# Designing a minibinder for the phage phi80 Gene 30 protein

The binder covers a patch of the Gene 30 protein of Enterobacteria phage phi80 where a proline-valine-threonine loop lies beside helical surface. Methionine, isoleucine and phenylalanine offer nonpolar contacts, and two arginines add positive charge.

Target sequence: MINKKSNASTPLEKAINAVGGSQKVLAEKVGVTPQAINMLKKRGGSLPVTKMRKYEEVTGLPREVLYPGIFAA

Starting minibinder, 86 residues in three helices: YRELQRTINIVLDHFIRVFRRRVREAKRRGDRRRVRELRREYIRMGRDVLAQMVNEEDPNDPEVLRIAARHLKKYLRRIREVLAEN

Predicted complex (target, then binder):
């Protein structure tokens, strides 16, 4: 895969960067397994809608950034 | 279940807010076809996001299903109320 610095990073990539760049740290703070994070990555880097408030809390990012398909339209 | 309902409200309230704005814009132009398209689109969006949230939470939990059904019913009523506004 060569798609590293594309035009826009995914919500998952932004969440990882917000906690310092570690998937493991993100998984710990959200309360999920590293496997769950890997699955989100494989599915295109969208975040679970039901965990919206937890992802906001953990990352400090606004919901429009974390869930652009819902809020940024 | 408290967190699920809060998140449902956040998303569906946002959908209603945007729907109301777009319907008002279309009505100002007299574009009745656009209003019908918006109604169909926002009904589908509400159904789809609730189905997604049910699957994320637990599609085999009767309480999750009951919550989703109740919120869908309320959401569809709100869609109708927006369409009836002047």
């Amino acid at each position: 895969m060569i798609n590293k610095k594309s035009n826009a990073s995914t919500p998952l990539e932004k969440a990882i960067n917000a906690v310092g760049g570690s998937q493991k740290v993100l998984a710990e703070k959200v309360g999920v397994t590293p496997q769950a994070i890997n699955m989100l990555k494989k599915r295109g880097g969208s975040l679970p809608v039901t965990k919206m408030r937890k992802y906001e809390e953990v990352t400090g990012l606004p919901r429009e950034v974390l869930y652009p398909g819902i809020f940024a339209a | 279940y408290r967190e699920l309902q809060r998140t449902i409200n956040i998303v569906l309230d946002h959908f209603i807010r945007v729907f109301r704005r777009r319907v008002r814009e279309a009505k100002r132009r007299g574009d009745r076809r656009r209003v019908r398209e918006l109604r169909r689109e926002y009904i589908r969006m509400g159904r789809d996001v609730l189905a997604q949230m049910v699957n994320e939470e637990d599609p085999n939990d009767p309480e999750v299903l009951r919550i989703a059904a109740r919120h869908l019913k309320k959401y569809l009523r709100r869609i109708r109320e927006v369409l009836a506004e002047n």

All structures and effects here are computed rather than measured, with each outcome resting on an assessment of the predicted interface. Each design is made from the best so far, called the reference, and compared with it.

1. Relative to the starting reference, Glu3Gln + His14Ile is predicted to bind far worse. These first-helix mutations remove Glu3's salt bridge to target Arg53, plus His14's hydrogen bond to the target's Ile70 backbone and its packing against Phe71. No reliable binding arrangement emerges, and either mutation could be responsible.

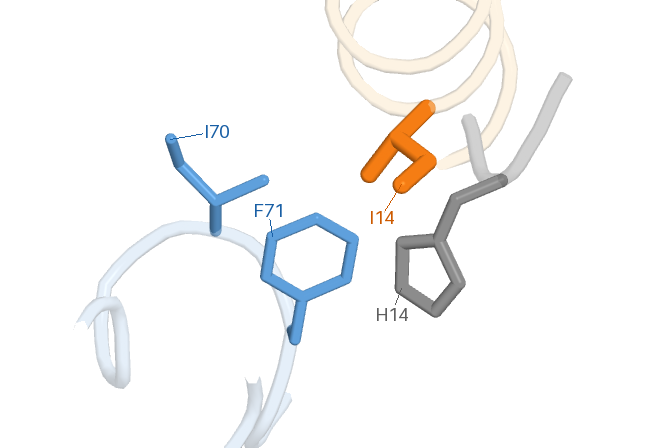
His14Ile beside target Ile70 and Phe71, with the old side chain gray, the new one orange and target residues blue. Each close-up shows one of several predicted models, with close polar atoms joined by dashes; the discussion ignores those that don't recur across predictions.

2. The binding prediction for Glu57Val + Lys73Arg is a loss. On the second helix, valine rests against target Thr50, which glutamate only grazes. Third-helix position 73 makes no lasting contact either way. Binder Phe15 loses its contact with target Ile70, which may offset the new packing.

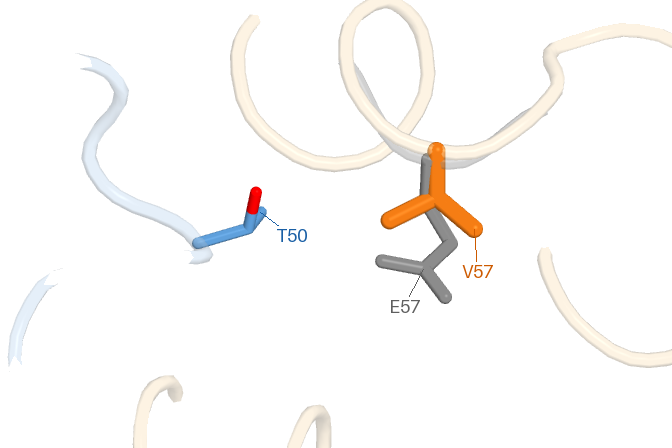
Glu57Val beside target Thr50.

3. The takeaway for His14Tyr + Glu56Ser is that predicted binding deteriorates sharply, with no dependable pose. Second-helix Glu56 normally lies along target Pro48, Val49 and Thr50, hydrogen bonding to the loop's backbone and Thr50's side chain. Serine may be too short for this, though replacing His14 could also explain the loss.

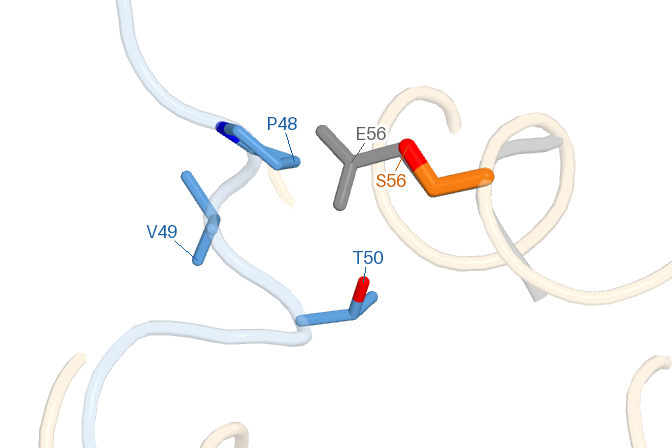
Glu56Ser beside target Pro48, Val49 and Thr50.

4. Against the reference, Arg6Lys + Val35Ile + Glu57Ile is expected to bind worse. Lysine keeps a positive charge near target Arg53, position 35 stays off the interface, and Ile57 meets target Thr50. Two lost packing contacts may matter: binder Glu3 with target Arg53, and binder Glu56 with target Val49.

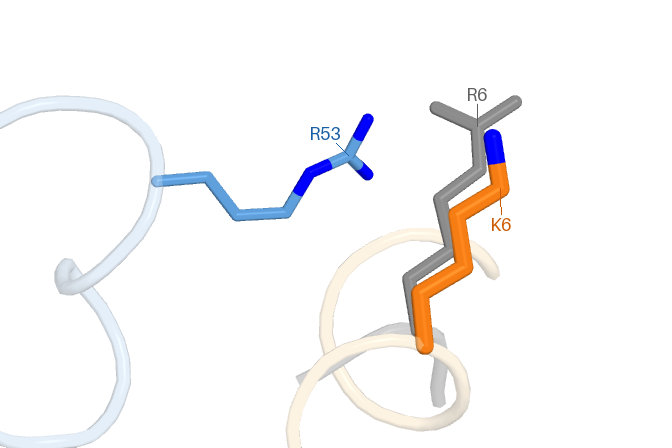
Arg6Lys beside target Arg53.

5. For Arg6Ile + Thr7Ile + Glu57Val, the computed binding call is a gain. Ile6 replaces a like-charge encounter with packing against target Arg53, although binder Glu3 stops packing there. Ile7 keeps threonine's contacts with target Val49 and Met52 and adds Thr50 and Arg53, while Val57 meets target Thr50. Less repulsion and broader nonpolar contact plausibly help. All three mutations enter the reference.

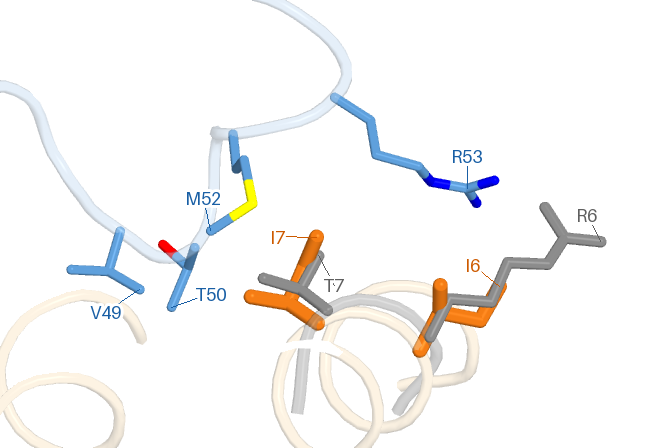
Thr7Ile and Arg6Ile with target Val49, Thr50, Met52 and Arg53.

6. With Met45Arg + Val49Ile + Glu81Arg, modelled binding improves. At the binder's second-helix position 49, isoleucine's extra carbon turns a glancing touch on target Ile70 into packing, a possible source of the gain. Arg45 newly brushes target Ala73, binder Arg22 gains a hydrogen bond to that residue's backbone, and position 81 stays clear. All three mutations are carried forward.

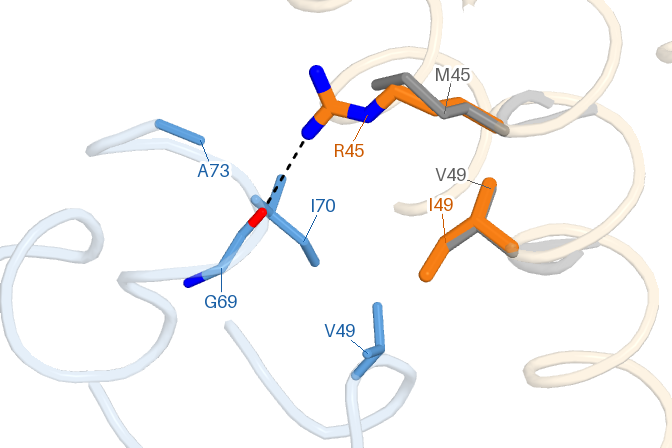
Binder Val49Ile and Met45Arg with target Val49, Gly69, Ile70 and Ala73.

7. Compared with this reference, Leu4Thr + Arg22Met is predicted to bind slightly better. The first helix gives up Leu4's faint contact with target Thr50 and Arg22's hydrogen bond to target Ala73. Neither replacement steadily touches the target, so the contacts do not explain the gain. This design becomes the reference.

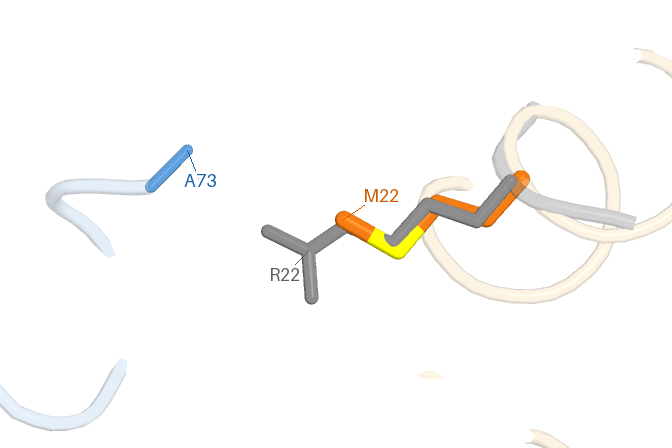
Arg22Met beside target Ala73.

8. The binding prediction for Ile7Thr + Met53Ala + Arg78Lys is a loss. Thr7 keeps target Thr50 and Met52 but lets go of Val49 and Arg53. Second-helix Ala53 hardly reaches target Val49 and Thr50, which methionine covers, and position 78 remains outside the interface. Other contacts rearrange, but apparently fail to compensate for the smaller side chains.

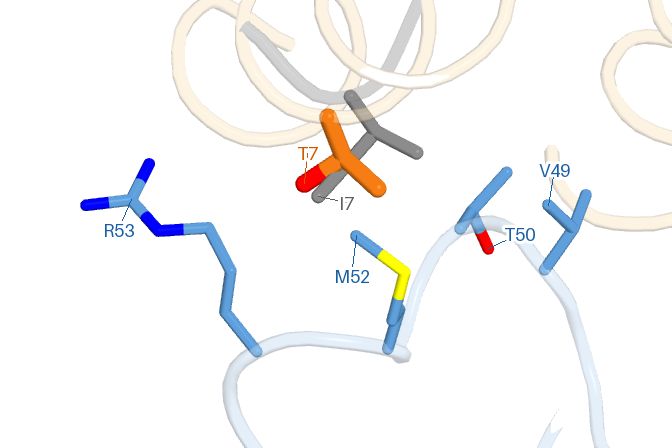
Ile7Thr with target Val49, Thr50, Met52 and Arg53.

9. For Ile10Glu + His14Glu + Gln52Trp, computed binding deteriorates greatly, leaving no trustworthy pose. In the reference, Ile10 contacts target Arg63 and Phe71, His14 holds target Ile70 and Phe71, and Gln52 skims target Val49. Burying carboxylates against nonpolar residues is probably costly, and the bulky tryptophan may contribute.

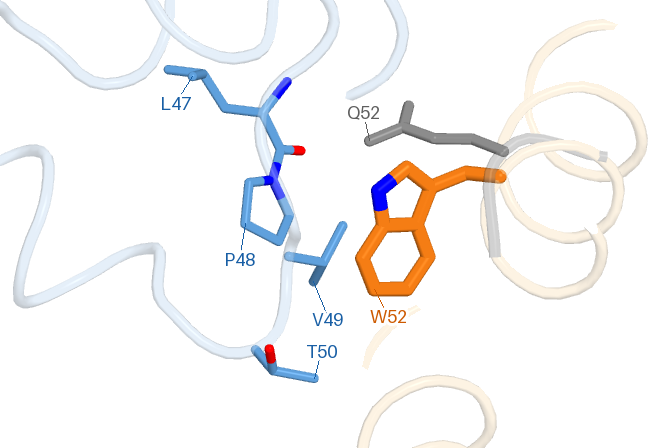
Gln52Trp near target Leu47, Pro48, Val49 and Thr50, with the old binder laid onto the new pose.

10. Relative to the reference, Thr4Leu + Ile7Thr + Ile49Val is expected to bind far worse. Leu4 adds only a light touch on target Thr50. Position 7 loses target Thr50 and Arg53, and binder position 49 now scarcely reaches target Ile70. Thinner packing at both spots seems to outweigh the contacts binder Glu3 and Ile10 gain with target Arg53.

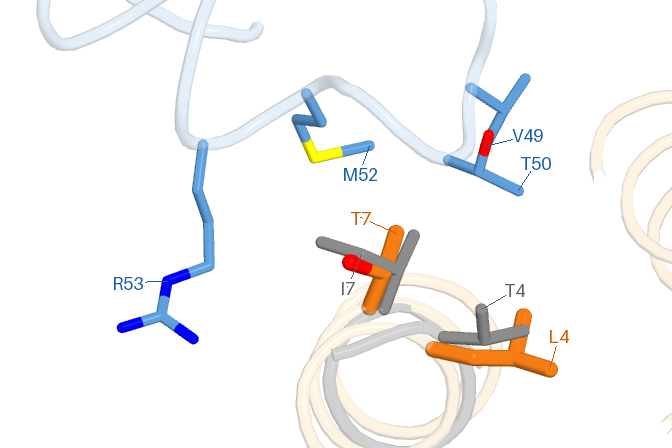
Ile7Thr and Thr4Leu with target Val49, Thr50, Met52 and Arg53.

11. The modelled binding call for Ile7Tyr + Val11Leu + Gln52Val is a large loss. Ile7 normally nestles among target Val49, Thr50, Met52 and Arg53, Val11 meets target Ile70, and Gln52 is peripheral. Larger side chains at 7 and 11 may crowd the interface, but there is no reliable pose to confirm this.

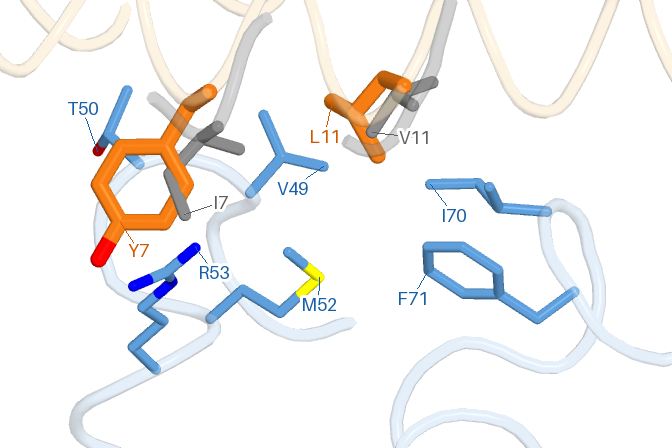
Ile7Tyr and Val11Leu with target Val49, Thr50, Met52, Arg53, Ile70 and Phe71.

12. With Val11Thr + Arg33Lys + Met53Val, predicted binding holds about steady, and the reference stays. Threonine, similar to valine in shape, still meets target Ile70, and position 33 remains uninvolved. Val53 keeps target Thr50 but loses target Val49, which binder Gln52 picks up, perhaps in compensation. Binder Ile7 and His14 shed some packing without evident cost.

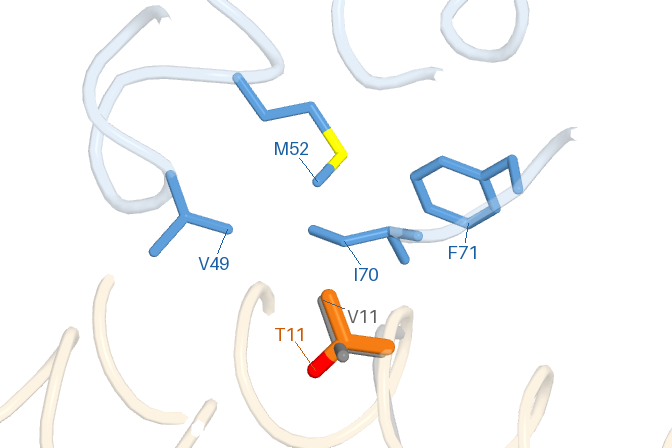
Val11Thr with target Val49, Met52, Ile70 and Phe71.

13. Ile6Asp + Met22Lys is predicted to bind about as well as the reference, and is not retained. Position 6 trades packing against target Arg53 for a salt bridge, while binder Glu3 loses its own bridge to that arginine, so the changes may cancel. Position 22 still makes no steady contact.

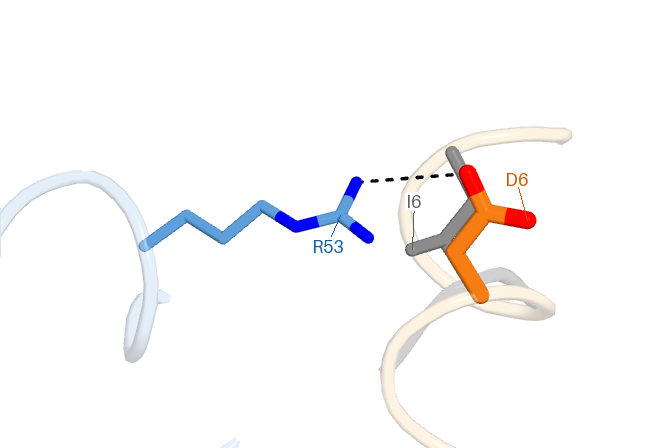
Ile6Asp beside target Arg53.

14. For Glu3Tyr + Ile10Met + Ile49Val, the binding prediction is a large loss. Tyr3 replaces the salt bridge to target Arg53 with packing, and Met10 leaves target Arg63 and Phe71 for Arg53. Binder position 49 shifts from target Ile70 to target Val49. Among other losses is the reference's hydrogen bond from binder Arg45 to the target's Gly69 backbone, suggesting a loosened hold on that helix.

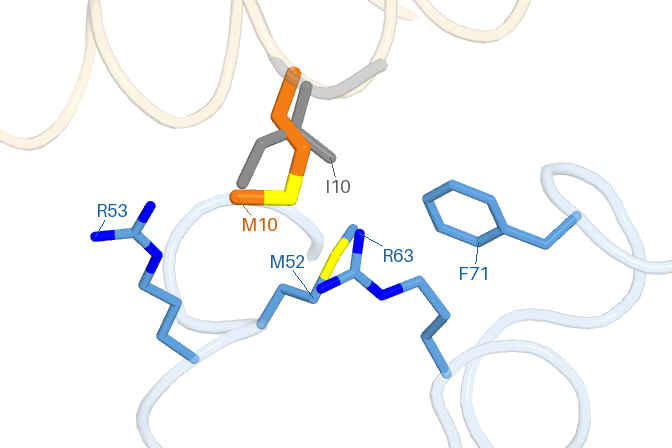
Ile10Met with target Met52, Arg53, Arg63 and Phe71.

15. The takeaway for Ile6His + His14Met + Ile49Trp is that expected binding falls steeply, without a credible pose. Methionine's side chain cannot donate histidine's hydrogen bond to target Ile70, and tryptophan may overfill isoleucine's place against the same residue. Ile6's packing against target Arg53 is also at stake, so the cause is unresolved.

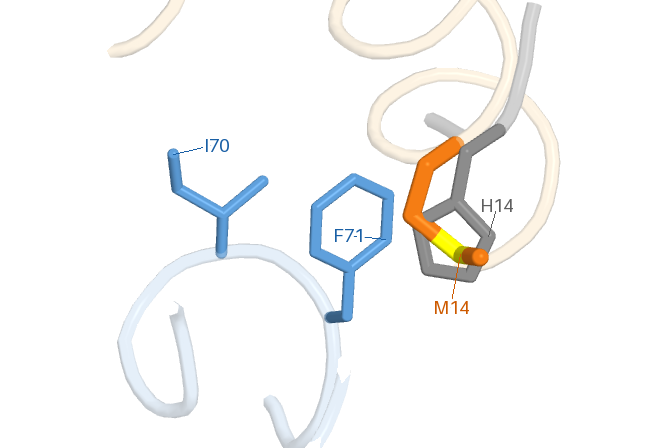
His14Met beside target Ile70 and Phe71.

16. Against the reference, Ile7Trp + Arg45Thr + Glu56Phe is computed to bind far worse, and its placement is uncertain. Tryptophan may be too large for Ile7's site, threonine probably cannot reach target Gly69 as arginine does, and phenylalanine cannot reproduce glutamate's hydrogen bonds to target Val49 and Thr50.

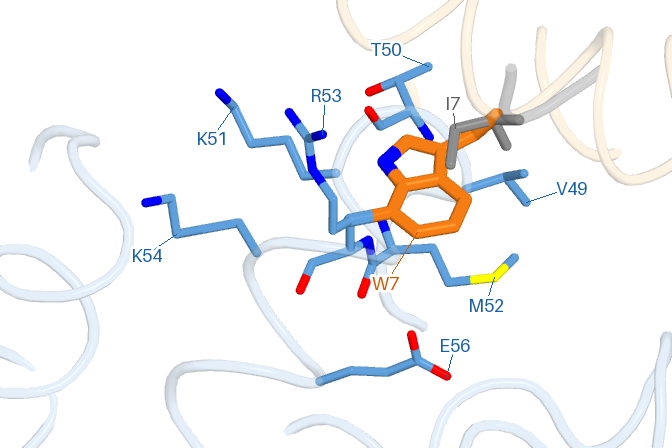
Ile7Trp with the target stretch from Val49 to Lys54.

17. The modelled binding call for Thr4Leu + Met53Ala + Val57Glu is a loss. Leu4 gains only marginal contact with target Thr50, while Ala53 and Glu57 reduce packing on the target loop to light touches. Binder Ile7 also loses target Met52 and Arg53, and binder Arg45 its hydrogen bond, suggesting that the disturbance spreads.

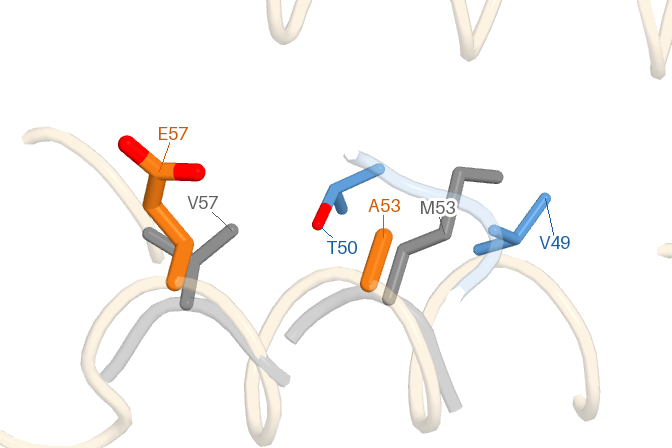
Met53Ala and Val57Glu with target Val49 and Thr50.

The best overall is design 7, which carries Leu4Thr + Arg6Ile + Thr7Ile + Arg22Met + Met45Arg + Val49Ile + Glu57Val + Glu81Arg. It has a confidently modelled interface and is predicted to bind far better than the start.

Final sequence: YRETQIIINIVLDHFIRVFRRMVREAKRRGDRRRVRELRREYIRRGRDILAQMVNEVDPNDPEVLRIAARHLKKYLRRIRRVLAEN

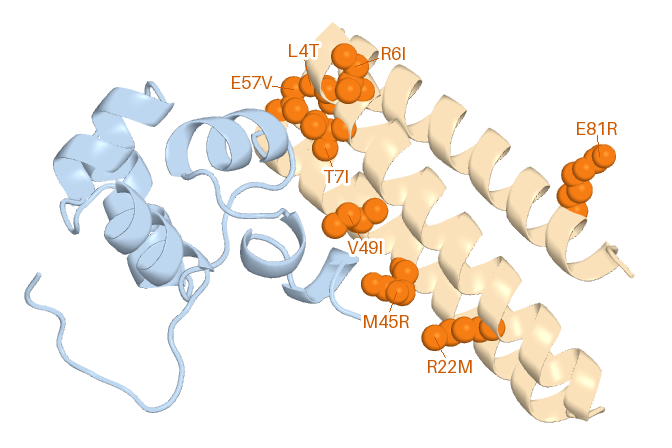
The final complex, with the target pale blue, the binder pale orange and side chains that differ from the start as orange spheres.

What does this target want? Because mutations always come in groups, individual preferences are inferences. The predictions favor medium-sized nonpolar side chains on the binder's first two helices: Ile7, Met53 and Val57 at the target loop, Ile10 against target Arg63 and Phe71, and Val11 and Ile49 against target Ile70. Val57 is less certain, since it appears in both a gain and a loss, and Thr11 and Val53 seem tolerated together.

They also favor keeping the binder's polar anchors: His14 and Arg45 at the backbone of target Ile70 and Gly69, and Glu56 at the loop. Near target Arg53, they favor an acidic partner, with isoleucine or aspartate at binder position 6 rather than a positive charge. Changes to avoid, judging by the predicted losses they accompany, are threonine or large aromatics at binder position 7, alanine at 53, valine or tryptophan at 49, and replacement of Ile10, His14 or Glu56.